Engineer: The target is UPF0125 protein PCNPT3_07540, from Alteromonadales.

Target sequence: MSEMIDIEVVYGLPHKQVLLSVSVPEGSSIEQSLHLSGITQHFPQIIISEAKVGIFSRIEKLDYTLKAGDRIEIYRPLTADPKEMRKLRAAKMAQKNK

Starting binder: SLEAEYERLKKVVEEFKELAKKEGDKKSEEQAEKIIKLMEKGASFEEIAENVYKLIYISAALAKKNPEVKDHLSIIQNLLTPVLIRVQQLNQ

Co-folded model of the target and the binder:
């Protein structure tokens, strides 16, 4: 039996962020671990085979072999849209009024 | 930890600043420096995040012509997520 390692998966949008703790077999790739994590249940728009990913701020390939304690980061596309700034400010104001 | 998340963010912003300097993009360099200073003085997550989005806006043209710049900005944008999660955990 393969030993299990603990890893994390993180993804977020301005209004929703998720951090998952996952046990995966030693030797698992990022891609295999993303499927095991259930991240797409939280964000159905993620297409794992096309995702840009990294480990602790460093871009990695989907076939990267994980080490215990690694955190998989899924990087959403860069946006230079001023409307994203307005959405962030509006969400901040709504949180403050709660 | 929150400190570890901010240190990772600061390091990528510092790398971005050096890329902007190398490209001669003074406005991008100055905005990156502003973010570094904000983090060093313990500014709120909201102020840091606002300035990150300004950096992305200011640097859009540079990112289009330099893929390394684009990658750094993408990482910076996405590192706001684990920082926010840790901030929210502390506020419980």
């Amino acid at each position: 039996m393969s030993e299990m390692i603990d890893i994390e998966v993180v993804y977020g949008l301005p209004h929703k962020q998720v951090l998952l703790s996952v046990s995966v077999p030693e030797g698992s790739s990022i891609e295999q671990s993303l499927h095991l994590s259930g991240i797409t249940q939280h964000f159905p728009q993620i297409i794992i085979s096309e995702a840009k990913v990294g480990i602790f701020s460093r871009i990695e390939k989907l076939d990267y072999t994980l080490k215990a304690g690694d955190r998989i980061e899924i990087y959403r596309p860069l946006t230079a849209d001023p409307k994203e700034m307005r959405k962030l400010r509006a969400a901040k104001m709504a949180q403050k009024n709660k | 930890s929150l400190e570890a998340e901010y240190e990772r963010l600061k390091k990528v912003v510092e790398e971005f600043k050096e890329l902007a300097k190398k490209e001669g993009d003074k406005k991008s360099e100055e905005q990156a420096e502003k973010i570094i200073k904000l983090m060093e003085k313990g500014a709120s997550f909201e102020e840091i995040a606002e300035n990150v989005y300004k950096l992305i806006y200011i640097s859009a043209a540079l990112a289009k012509k330099n893929p390394e710049v684009k990658d750094h900005l993408s990482i910076i944008q996405n590192l706001l997520t684990p920082v926010l999660i840790r901030v929210q955990q502390l506020n419980q």

The structures and binding outcomes here are all computer predictions, not measurements.

What does R86K, in the binder's helix 4, do?

Analyst: It is predicted to be harmless, with no gain, so the start remains the working design. Arg86 sits near the target's Arg71, which is also positive. Lysine leaves that pairing and only grazes the target's Leu19, which suggests the repulsion costs little.

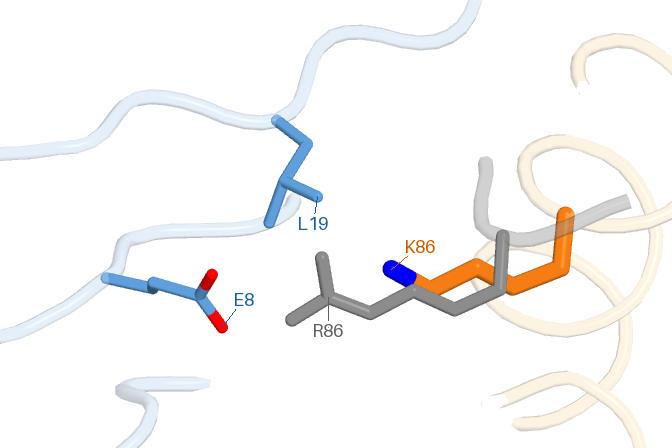
R86K, with the old side chain gray, the new one orange, and target Glu8 and Leu19 blue. These views use one predicted model apiece and draw its polar contacts as dashes; the text goes by what most predictions agree on, which may be fewer bonds.

Engineer: What about L73R, in the same helix?

Analyst: That change is predicted to be harmful and is dropped. Leucine and arginine both rest against the target's Leu78, but with arginine, binder Gln77 loses its packing on target Arg76 and its hydrogen bond to the backbone of target Pro77. A long, charged side chain probably suits this greasy spot poorly and unsettles its neighbor.

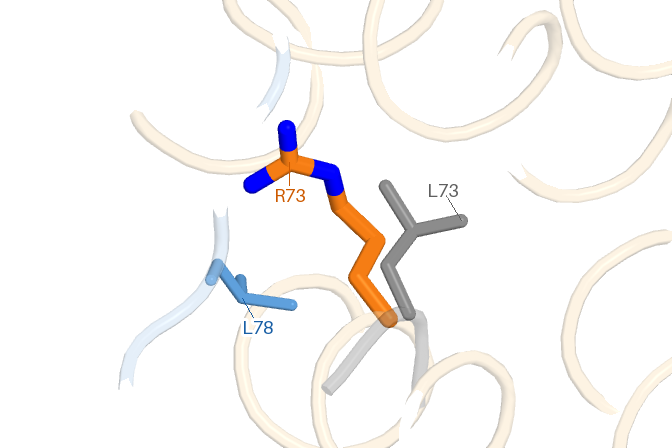
L73R beside target Leu78.

Engineer: How does N78W, also in helix 4, fare?

Analyst: It is predicted to be very harmful, so Asn78 stays. The asparagine lies against target Tyr75 and Arg76 and hydrogen-bonds to the Arg76 backbone. Tryptophan reaches target Val10, Glu73, Ile74 and Tyr75, bonding to the Ile74 backbone instead. Binder Tyr53 and Gln77 also lose contacts around target Arg76 and Pro77. New contacts from helix 3 to target Glu84 and Met85 apparently cannot repay the disturbed hold on that loop.

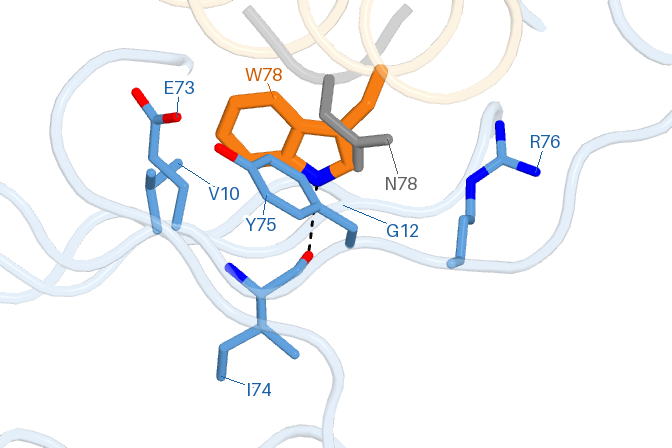
N78W among target Val10, Glu73, Ile74, Tyr75 and Arg76.

Engineer: And I56L, in helix 3?

Analyst: The swap is predicted to be neutral and is not kept. Either side chain covers the target's Leu78 and Ala80, so this patch seems to accept either hydrophobic shape. Contacts gained elsewhere, including a hydrogen bond from binder Gln88 to target Gln95, bring no evident benefit.

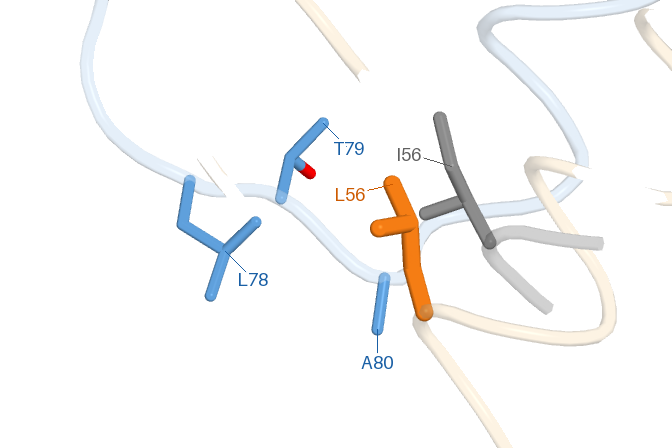
I56L with target Leu78, Thr79 and Ala80.

Engineer: What happens with E15V, in helix 1?

Analyst: The prediction is that it is severely harmful, and the working design keeps Glu15. The glutamate forms a salt bridge with the target's Arg58, whereas valine, short and uncharged, finds no lasting partner. Binder Pro82 also comes away from target Arg71. Losing the charge pair is the likeliest cause.

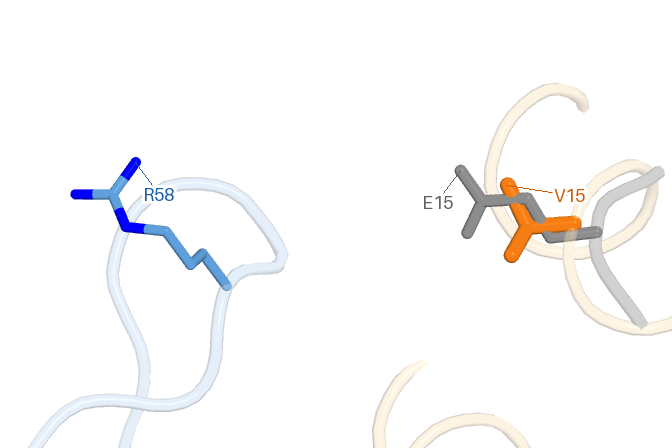
E15V near target Arg58.

Engineer: Back in helix 4, what does P82W do?

Analyst: It is predicted to be very harmful and is discarded. The binder's Pro82 sits against target Arg71. Tryptophan lies on target Val10, Glu73 and Tyr75 instead, while binder Leu84 trades target Gln17 for Lys92. Proline usually strains a helix, but here its compact ring, or the bend it encourages, may help the helix fit.

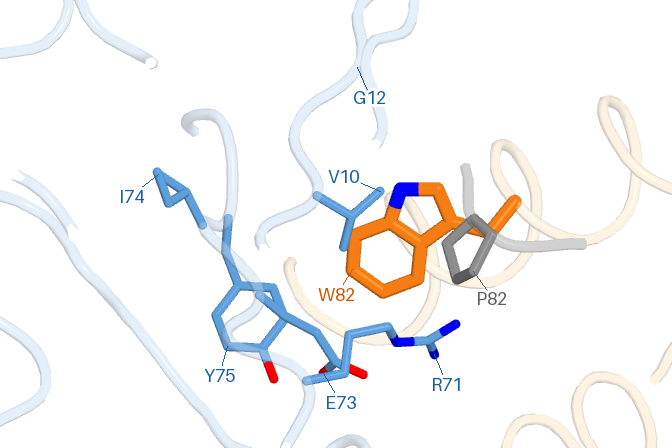
P82W with target Val10, Arg71, Glu73 and Tyr75.

Engineer: How about Y57E, in helix 3?

Analyst: This one is predicted to be harmless, though no better, and is left out. Tyrosine leans on the target's own Pro82, and glutamate makes no stable contact. That aromatic contact therefore looks dispensable.

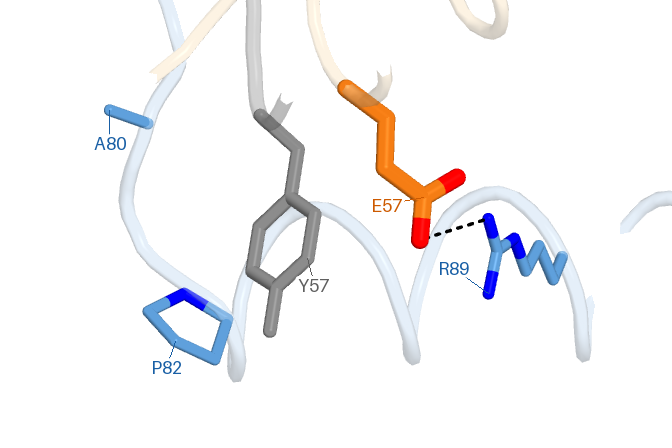
Y57E with target Ala80, Pro82 and Arg89.

Engineer: What comes of L79K, in helix 4?

Analyst: Lysine is predicted to be harmful there, so Leu79 remains. Leucine touches the target's Ser57. Lysine keeps that contact and adds a hydrogen bond to it, plus a salt bridge with target Glu73. However, binder Gln77 stops packing against target Arg76, as does binder Pro82 against target Arg71. The polar gains may not cover those losses and the cost of stripping water from a charge.

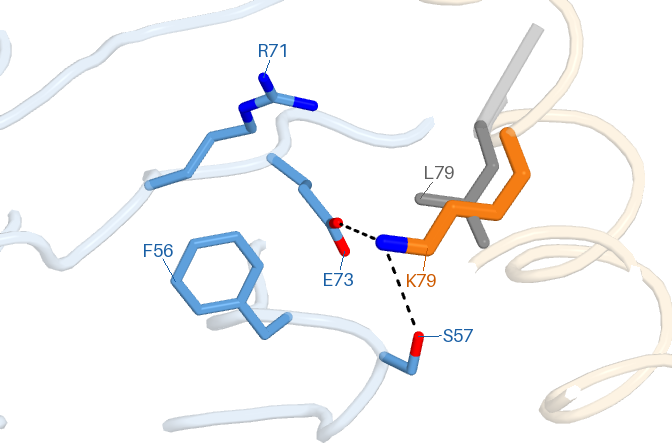
L79K among target Phe56, Ser57, Arg71 and Glu73.

Engineer: And A4E, in helix 1?

Analyst: It is predicted to make no real difference and is not adopted. Neither alanine nor glutamate engages the target consistently, as expected for a position outside the interface.

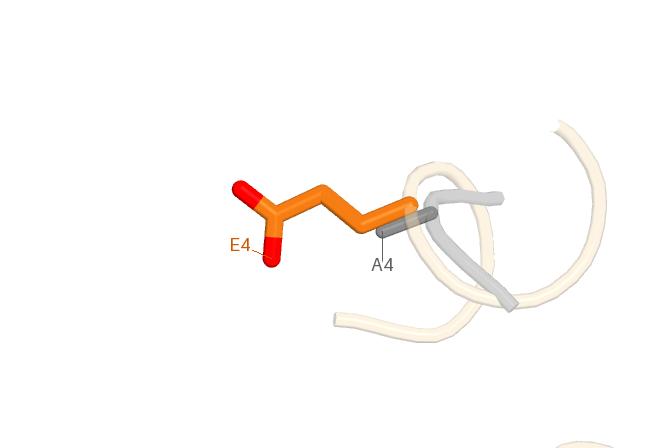
A4E, with no target residue near enough to draw.

Engineer: What does V12L do in that helix?

Analyst: The change is predicted to be harmful, and Val12 stays. Valine just brushes target Ser57 and Arg58. Leucine settles against Ser57, and binder Ser74 gains a hydrogen bond to the backbone of target Arg76. These added contacts do not explain the decline.

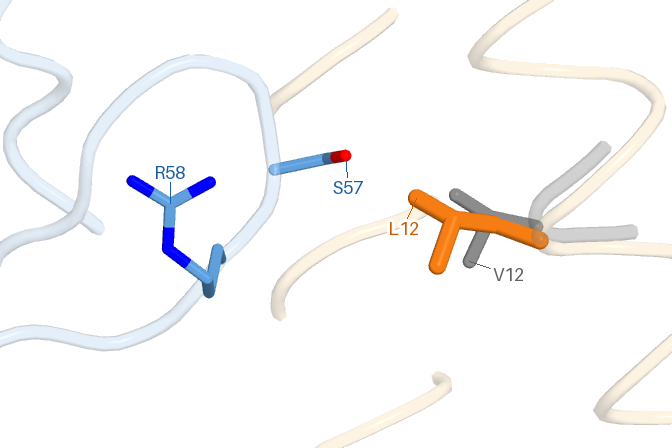
V12L beside target Ser57 and Arg58.

Engineer: How does the round with L84M, in helix 4, go?

Analyst: Methionine is predicted to be harmful and is set aside. Both residues lie against the target's Gln17, so the contacts offer no clear reason. Possibly the more flexible methionine costs more to hold in place.

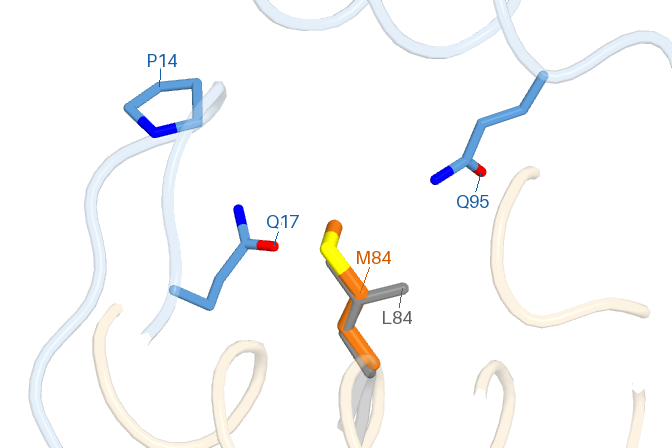
L84M with target Pro14, Gln17 and Gln95.

Engineer: What about I75V, in the same helix?

Analyst: It is predicted to be helpful, and Val75 enters the working design. Isoleucine and valine both nestle among target Ser57, Ile59 and Tyr75. The partners are unchanged, so the reason is uncertain, but valine is one carbon smaller and may fit a tight space with less strain.

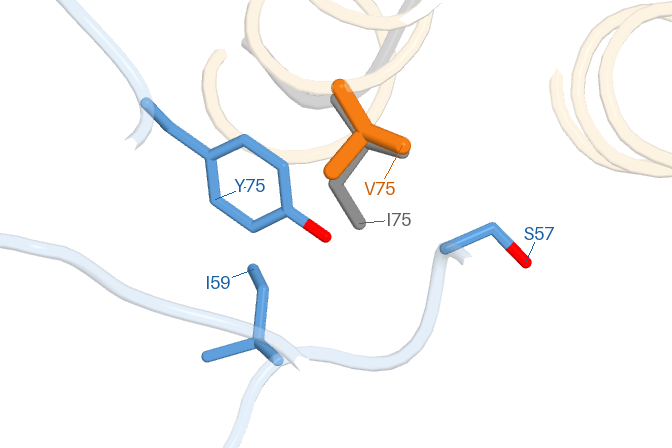
I75V among target Ser57, Ile59 and Tyr75.

Engineer: On that background, what does Q77Y in helix 4 do?

Analyst: It is predicted to be harmless, without improving anything, so Gln77 is retained. Glutamine rests on target Arg76 and Leu78 and hydrogen-bonds to the backbone of target Pro77 and Thr79. Tyrosine bonds to Arg76 instead and spreads over Arg76, Leu78 and Thr79. The two ways of holding this loop seem roughly equivalent.

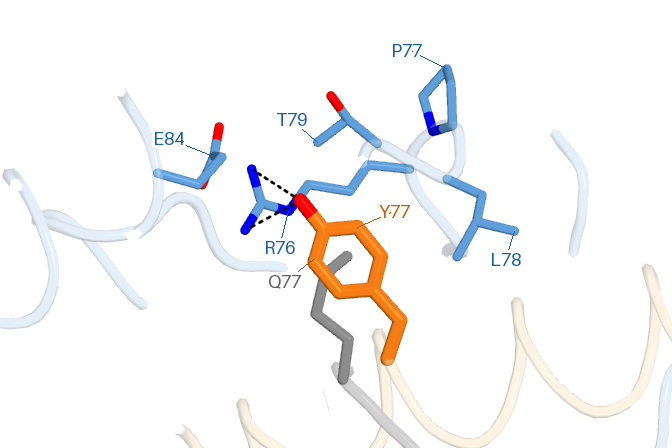
Q77Y along target Arg76, Pro77, Leu78 and Thr79.

Engineer: And Y53L, in helix 3?

Analyst: The predicted effect is neutral, and Tyr53 stays. In the working design, the tyrosine meets target Met85 and Leu88. Leucine meets target Ala80 and Met85, while binder Glu46 picks up a salt bridge with target Arg89. The aromatic ring appears replaceable, though the new charge pair could be compensating.

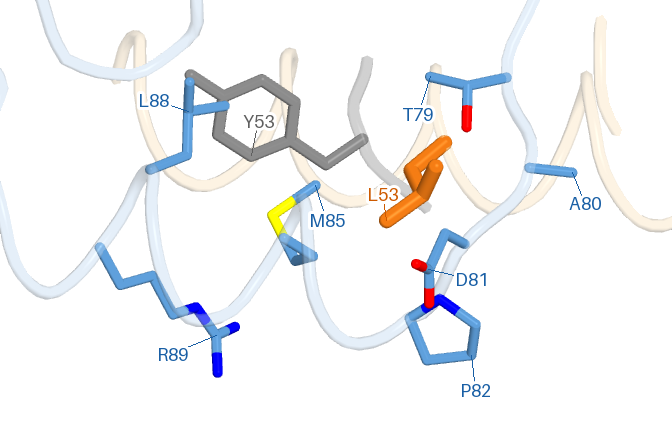
Y53L with target Ala80, Met85, Leu88 and Arg89.

Engineer: What happens with L73Y, in helix 4?

Analyst: That is predicted to be very harmful and is rejected. Leucine sits against target Leu78, but with tyrosine the binder cannot be placed reliably, so there are no new contacts to interpret. Since arginine also does poorly, the position may have little tolerance for larger, more polar side chains.

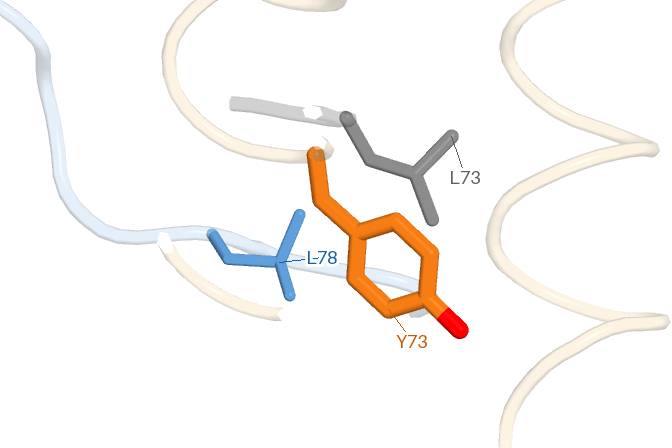
L73Y with target Leu78.

Engineer: How does S74I, next door, fare?

Analyst: Isoleucine is predicted to be helpful and joins the working design. Serine hydrogen-bonds to the backbone of target Arg76. Isoleucine gives that up and fits against target Lys52, Tyr75 and Leu78. Burying their nonpolar surfaces is probably worth more than the serine's bond.

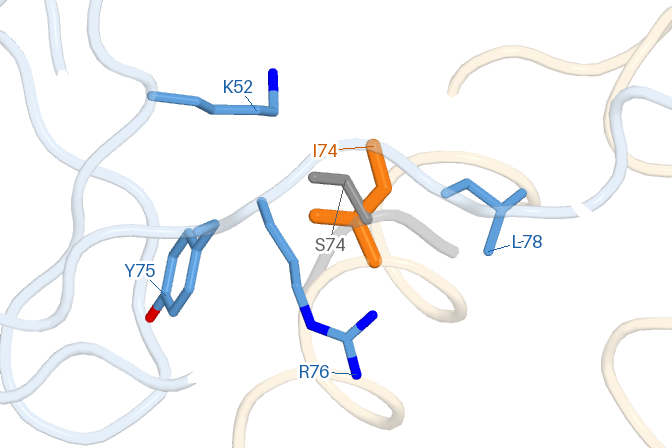
S74I among target Lys52, Tyr75, Arg76 and Leu78.

Engineer: Which design ranks highest overall?

Analyst: The one carrying I75V and S74I, which is predicted to bind far better than the start and has a confidently modelled interface.

Its sequence: SLEAEYERLKKVVEEFKELAKKEGDKKSEEQAEKIIKLMEKGASFEEIAENVYKLIYISAALAKKNPEVKDHLIVIQNLLTPVLIRVQQLNQ

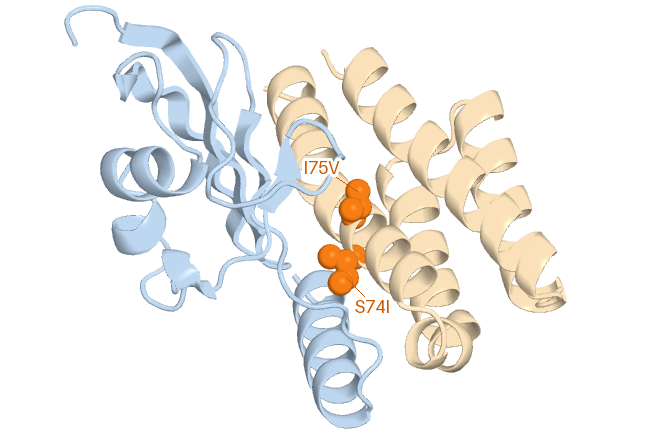
The whole final complex, with the target pale blue, the binder pale orange, and the side chains from S74I and I75V as orange spheres.

Engineer: So what does this target want from a binder?

Analyst: The predictions favor an interface carried by helix 4, with modestly sized aliphatic side chains on the target's loops. Binder Leu73, Ile74 and Val75 cover the surface around target Ile59, Tyr75 and Leu78, joined by isoleucine or leucine at binder position 56. Binder Gln77 and Asn78 hydrogen-bond to the target's backbone between Arg76 and Thr79, although tyrosine also serves at 77. Further along the binder, Leu79, Pro82 and Leu84 are each preferred to the alternative tried.

Around that core, acidic binder residues meet basic target ones: Glu5 pairs with Arg71 and Asp71 with Lys52, though neither is varied here. Binder Glu15 is strongly favored over valine, even though its salt bridge to target Arg58 does not appear in the final model. Binder positions 4, 53, 57 and 86 tolerate the changes tried.

The predictions disfavor tryptophan at binder positions 78 and 82, arginine or tyrosine at 73, lysine at 79, methionine at 84 and leucine at 12. Several of these add contacts and still rank lower, so what seems favored is a close nonpolar fit that preserves the hold on the target's Arg76 loop.